Nanobody substitutions against a DUF3253 protein

The target is a DUF3253 domain-containing protein from Christiangramia.

Target sequence: MKDEHLEIKGLIEEISDQRKSNDSSFCPSEIARIYFDENWRDGMDMVRIVADELVKENKLITLQNGVLIQDLPSEAKGPIRLKRKD

Starting nanobody, numbered sequentially: EVQLVESGGGLVQAGGSLRLSCVASGISSRLLVMAWYRQPPGNERDWVATIKLSSTNYADSVKGRFTVSRDNAKNTLYLQMNSLEPEDTATYYCWDKVYGIWGQGTLVTVSS

The predicted pose of the binder on its target:
């Protein structure tokens, strides 16, 4: 839904801002657990799709195995982390 | 600094109603995902409800009896509790899931 999309986007932005002071990354599952509670696994794809938008806006970067990757969060295979782009 | 302060707890007879408030202070930003939990005496904290900007989810045990609402202008979250039963006796906590911050709790006692 459009409302869910905007809410998840705002949540990712808020968490990325909180983590900036420690230069910390976060897992999409952290967002999913906050927004979807016990159904968080079912929400993982939506979180990654919403995160794509922030990567395209140059607000986030995507890391895998500690290395910056070029794939969008929704396209990456396996675990990833997100981090605010400075 | 962010703080959450619950109020409105007290003693009520079974079948009665109470309205709890959770006032957030020190927050100048969005209260994007908030929750109510309760801890019955001698038990673990149990999830009661989660409120997002456009939706609310409830535990099965309280659906139809409890309603969460918010007043963003006052940075306040409400829990309206109707048709209270002795099993609803607990300390009620609000939780800002984004900041990971709990309130101090407010005790609700439902007498039979």

Every structure and binding outcome here is a computer prediction, and none has been measured.

We begin with a mutant carrying V33M, K97N, V98L and Y99N, and computed binding falls sharply. In the parent sequence, our best design at any given moment, V33 in CDR1 rests against the target's I34. In CDR3, K97 forms a salt bridge with target D37 and a hydrogen bond to the I34 backbone, while V98 touches target L11 and Y99 hydrogen bonds to target E14. The mutant has no reliable pose, so we cannot tell which of these matters most.

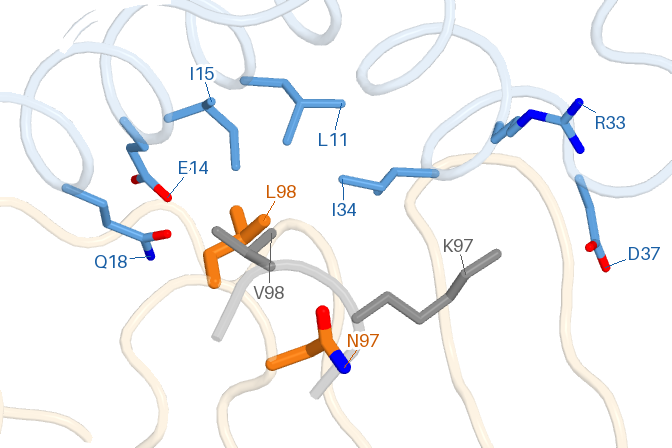
V98L and K97N near target L11, I34 and D37, with old side chains in gray, new ones in orange and target residues in blue. Dashes in these pictures mark polar contacts in a single prediction; the discussion ignores those that don't recur across predictions.

Next we try L32Y, V33T, K52N and Y99L, which come out far behind in the prediction. The parent's L32 lies against target L11 and E14, and its K52, in CDR2, both leans on and hydrogen bonds to target Y35. A shorter asparagine may not reach that far, and leucine cannot make Y99's side-chain hydrogen bond. Without a dependable pose, these remain guesses.

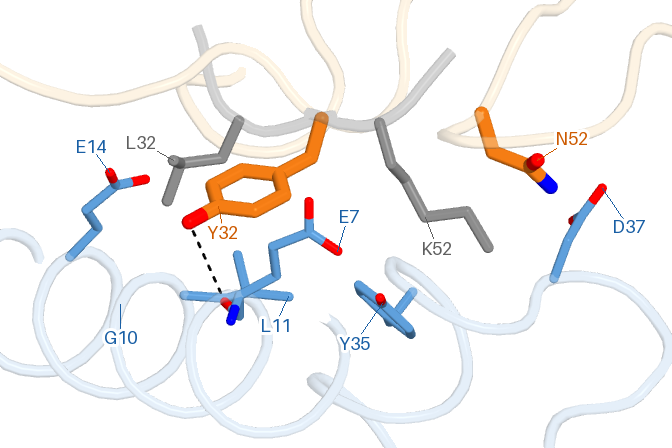
L32Y and K52N near target L11, E14 and Y35.

Combining V33N, T50V, L53I and V98N is predicted to impair binding severely. The parent's T50 only grazes target D37, whereas L53 sits against target E7. The two valines contact target I34 and L11, and polar asparagines plausibly suit those greasy partners poorly, though no pose is clear enough to check.

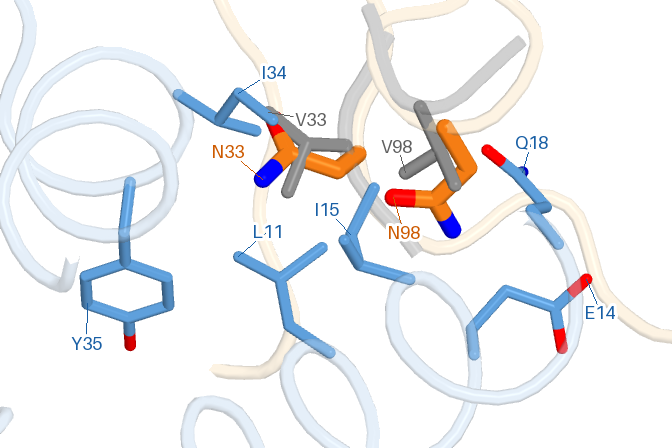
V98N and V33N, overlaid on the parent's pose, near target L11 and I34.

With S29G and Y99K, computed binding goes down. S29, in CDR1, has no lasting contact, but Y99 engages target E14 and Q18. You might expect lysine to pair well with that glutamate, yet the mutant finds no convincing pose. We keep the starting sequence.

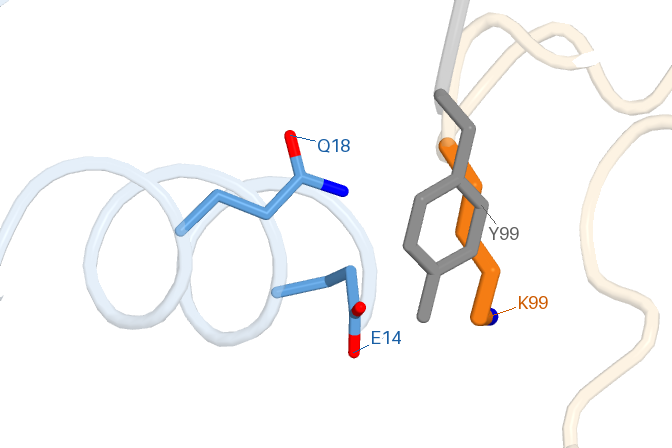
Y99K beside target E14 and Q18.

Now take S54I alone, in CDR2. The predicted effect is positive. Serine touches target D3 and hydrogen bonds to target E7 through both side chain and backbone. Isoleucine keeps the backbone bond and lies across D3, L6 and E7, so covering more of this helix seems to be worth more than the hydroxyl. The neighbors adjust too: the binder's S55 gains a backbone bond to E7 as L53 loses one. This becomes the parent sequence.

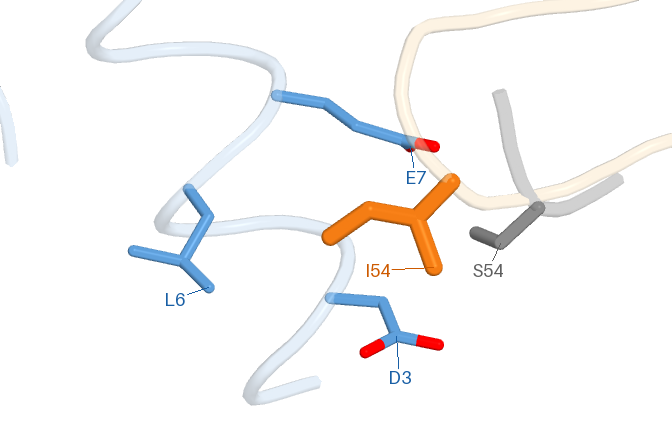
S54I beside target D3, L6 and E7.

On that background, V98I is predicted to be neutral. Valine now only brushes the target, and the larger isoleucine settles against target L11 and E14. Meanwhile the binder's V33 loses its contact with L11, so the mutant may simply trade one contact for another. We stay with valine.

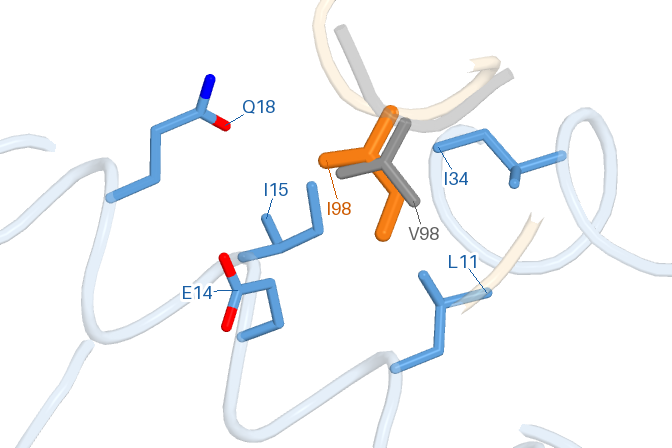
V98I among target L11, E14, I15, Q18 and I34.

The mutant with S29A, L32R, I54Y and S55N comes out behind in the prediction. Position 29 remains unengaged, and R32 gives up leucine's contact with target E14 despite its complementary charge. Y54 still reaches target D3 and E7 but misses L6, and N55 keeps a side-chain bond to E7 while losing the backbone one. Any of these losses could contribute.

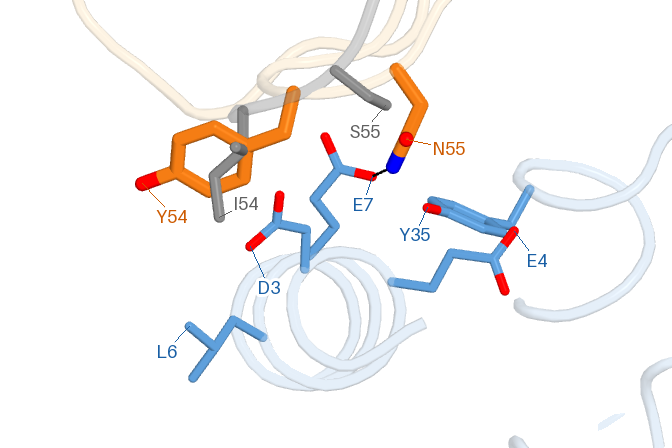
I54Y and S55N near target D3, L6, E7 and Y35.

Pairing L32I with V33F in CDR1 is predicted to improve binding greatly. Where leucine touches only target E14, I32 also reaches L11. F33 gives up valine's contact with L11 and spans target I34 and Y35, a hydrophobic surface that should suit an aromatic ring. Elsewhere, the binder's R30 gains a backbone bond to E14, and V98 meets target I15. We cannot divide the credit between the substitutions, and we carry both forward.

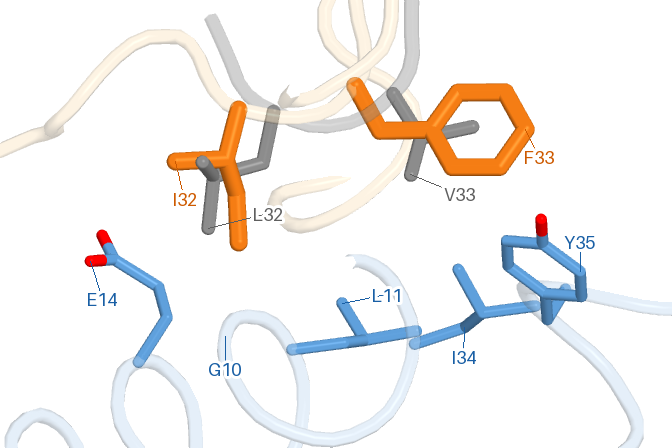
V33F and L32I near target L11, E14, I34 and Y35.

For F33S with L53I, the predicted effect is strongly negative. Serine removes the ring that covers target I34 and Y35, while isoleucine reshapes the side chain lying against target E7. Losing the ring is a tempting explanation, but no trustworthy pose emerges, and L53I is never tested alone.

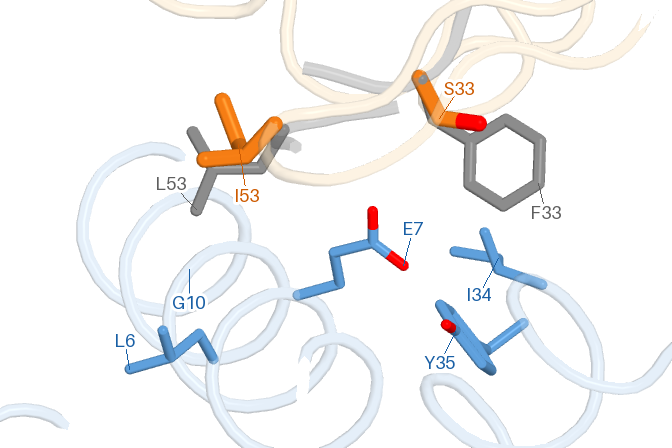
L53I and F33S, overlaid on the parent's pose, near target E7, I34 and Y35.

Next come S29G, L53Q, V98T and Y99R, and computed binding goes up. G29, like the serine, only skims target E14, and Q53 touches target E7 more lightly than leucine does. In CDR3, T98 preserves valine's contact with target I15 and adds a hydrogen bond to Q18, as its similar shape and extra hydroxyl allow. R99 replaces tyrosine's hydrogen bond to E14 with a salt bridge and still lies against Q18.

These polar contacts may explain the gain, although the binder's R30 loses a salt bridge to target D17. Recall that lysine at 99, also paired with S29G, is predicted to hurt an earlier parent, so charge alone is probably not enough. All four substitutions enter the parent sequence.

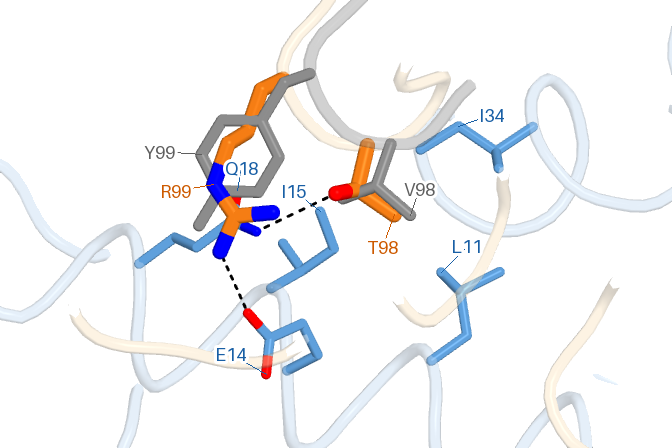
V98T and Y99R near target E14, I15 and Q18.

Together, I32L, Q53M, I54S and T98V are predicted to be highly deleterious. L32 loses isoleucine's hold on target G10, L11 and E14, S54 no longer covers target D3 and L6, and V98 cannot hydrogen bond to target Q18. M53 fits more closely against target E7 and G10, but apparently cannot offset three weakened sites.

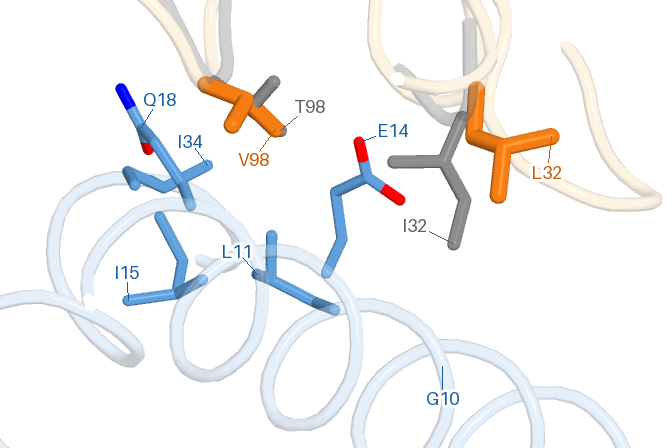
T98V and I32L near target G10, L11, E14, I15 and Q18.

We then try S55P, K97D, T98N and R99K, and computed binding drops steeply. Proline lacks both the backbone NH and the hydroxyl with which S55 can bond to target E7. Aspartate at 97 would face target D37 with a like charge, and the residues that engage target Q18 and E14 change too. With no credible pose, we can only infer these problems.

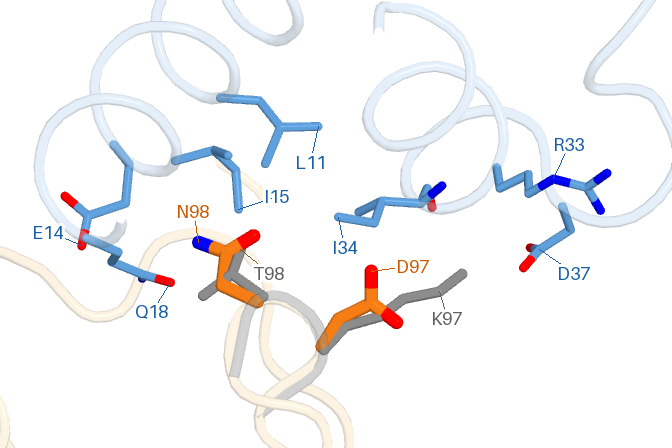
T98N and K97D, overlaid on the parent's pose, near target Q18, I34 and D37.

The single reversion I54S is predicted to impair binding. Serine regains its side-chain hydrogen bond to target E7 but surrenders isoleucine's packing against D3, L6 and E7. We have now seen this exchange in both directions, on different backgrounds, and the prediction prefers isoleucine each time.

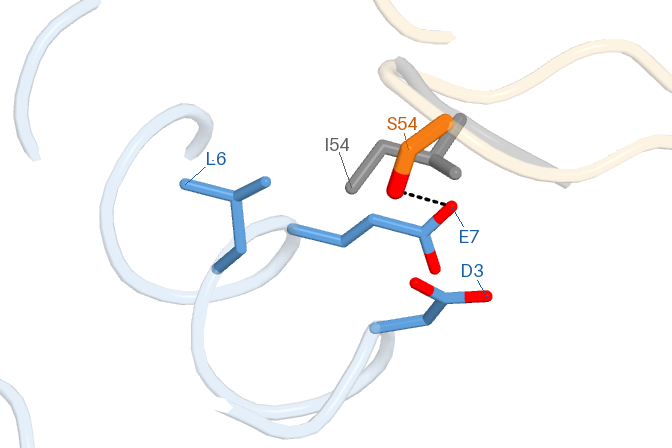
I54S beside target D3, L6 and E7.

With G29S, I32L, S55R and K97G, the predicted effect is negative. S29 gains a hydrogen bond to target E14, and R55 adds a salt bridge to target E7 and a hydrogen bond to Y35. But L32 lets go of target L11, and glycine forfeits K97's bonds to target D37 and I34. The new contacts seem not to repay the loss of established ones.

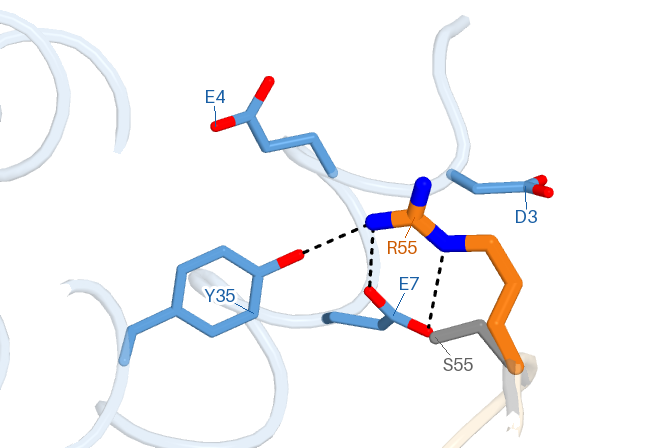
S55R near target D3, E4, E7 and Y35.

S28T leaves computed binding essentially unchanged. Neither serine nor threonine makes a persistent target contact here, so the extra methyl group probably has nothing to work on. We retain serine.

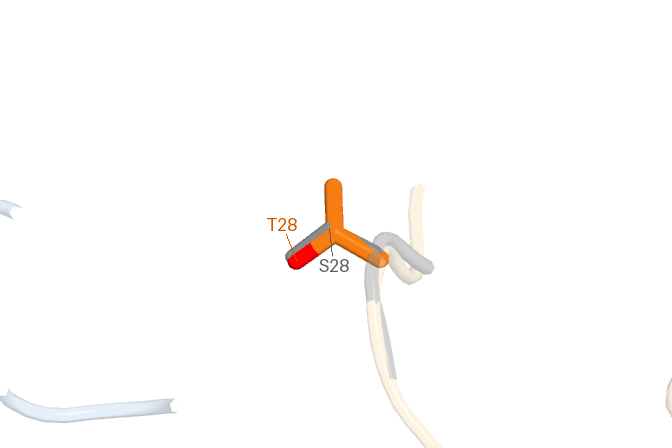
S28T, with no target residue close enough to draw.

A mutant with G29N and R99G comes out behind in the prediction. N29 makes no stable contact, and G99 has no side chain to bridge to target E14 or lie against Q18. The binder's R30 also loses its backbone bond to E14 while recovering its salt bridge with target D17. A weaker grip on E14 is a reasonable reading.

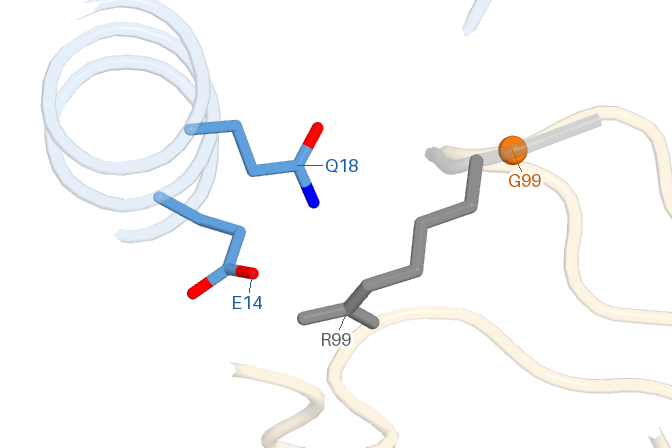
R99G beside target E14 and Q18.

Combining G29S, F33V, I54S and N57E is predicted to be very harmful. In the parent, G29 and N57 have little or no target contact, whereas F33 covers target I34 and Y35, and I54 covers D3, L6 and E7. Shrinking both plausibly weakens two anchors at once, but no well-defined pose is available to confirm it.

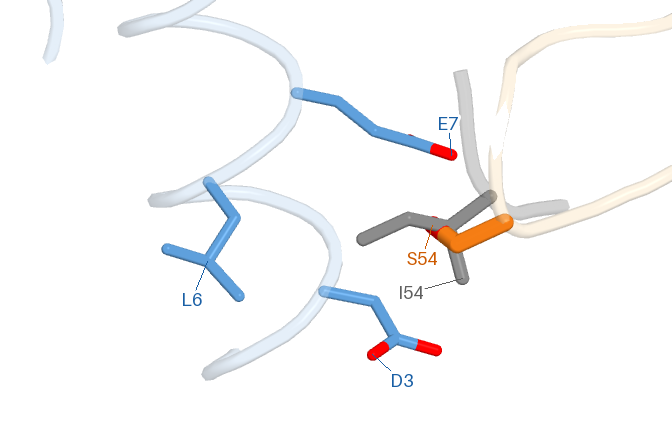
I54S, overlaid on the parent's pose, beside target D3, L6 and E7.

The best design therefore carries S29G, L32I, V33F, L53Q, S54I, V98T and Y99R. It comes out far ahead of the start in the prediction, and its interface is modelled with confidence.

Final sequence: EVQLVESGGGLVQAGGSLRLSCVASGISGRLIFMAWYRQPPGNERDWVATIKQISTNYADSVKGRFTVSRDNAKNTLYLQMNSLEPEDTATYYCWDKTRGIWGQGTLVTVSS

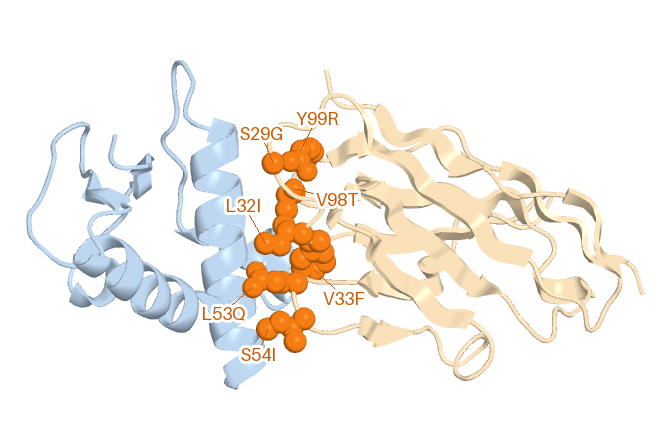
The whole final complex, with the target in pale blue, the binder in pale orange and the side chains that differ from the start as orange spheres.

So what does this target want? The predictions favor hydrophobic side chains at three binder positions: isoleucine at 54 across target D3, L6 and E7, isoleucine at 32 against G10, L11 and E14, and phenylalanine at 33 over I34 and Y35. The evidence is cleanest at 54, the only one of these changed alone.

Around them, the predictions favor polar partners for a largely acidic surface: S55 bonding to target E7, K52 lying along E7 and Y35, K97 pairing with D37, T98 bonding to Q18, and R99 and the R30 backbone holding E14. They argue against serine at 54 and, less directly because other substitutions come along, against shrinking F33 or removing the long basic side chains at 97 and 99. Positive charge appears useful only where it can reach a partner without costing the contacts already in place.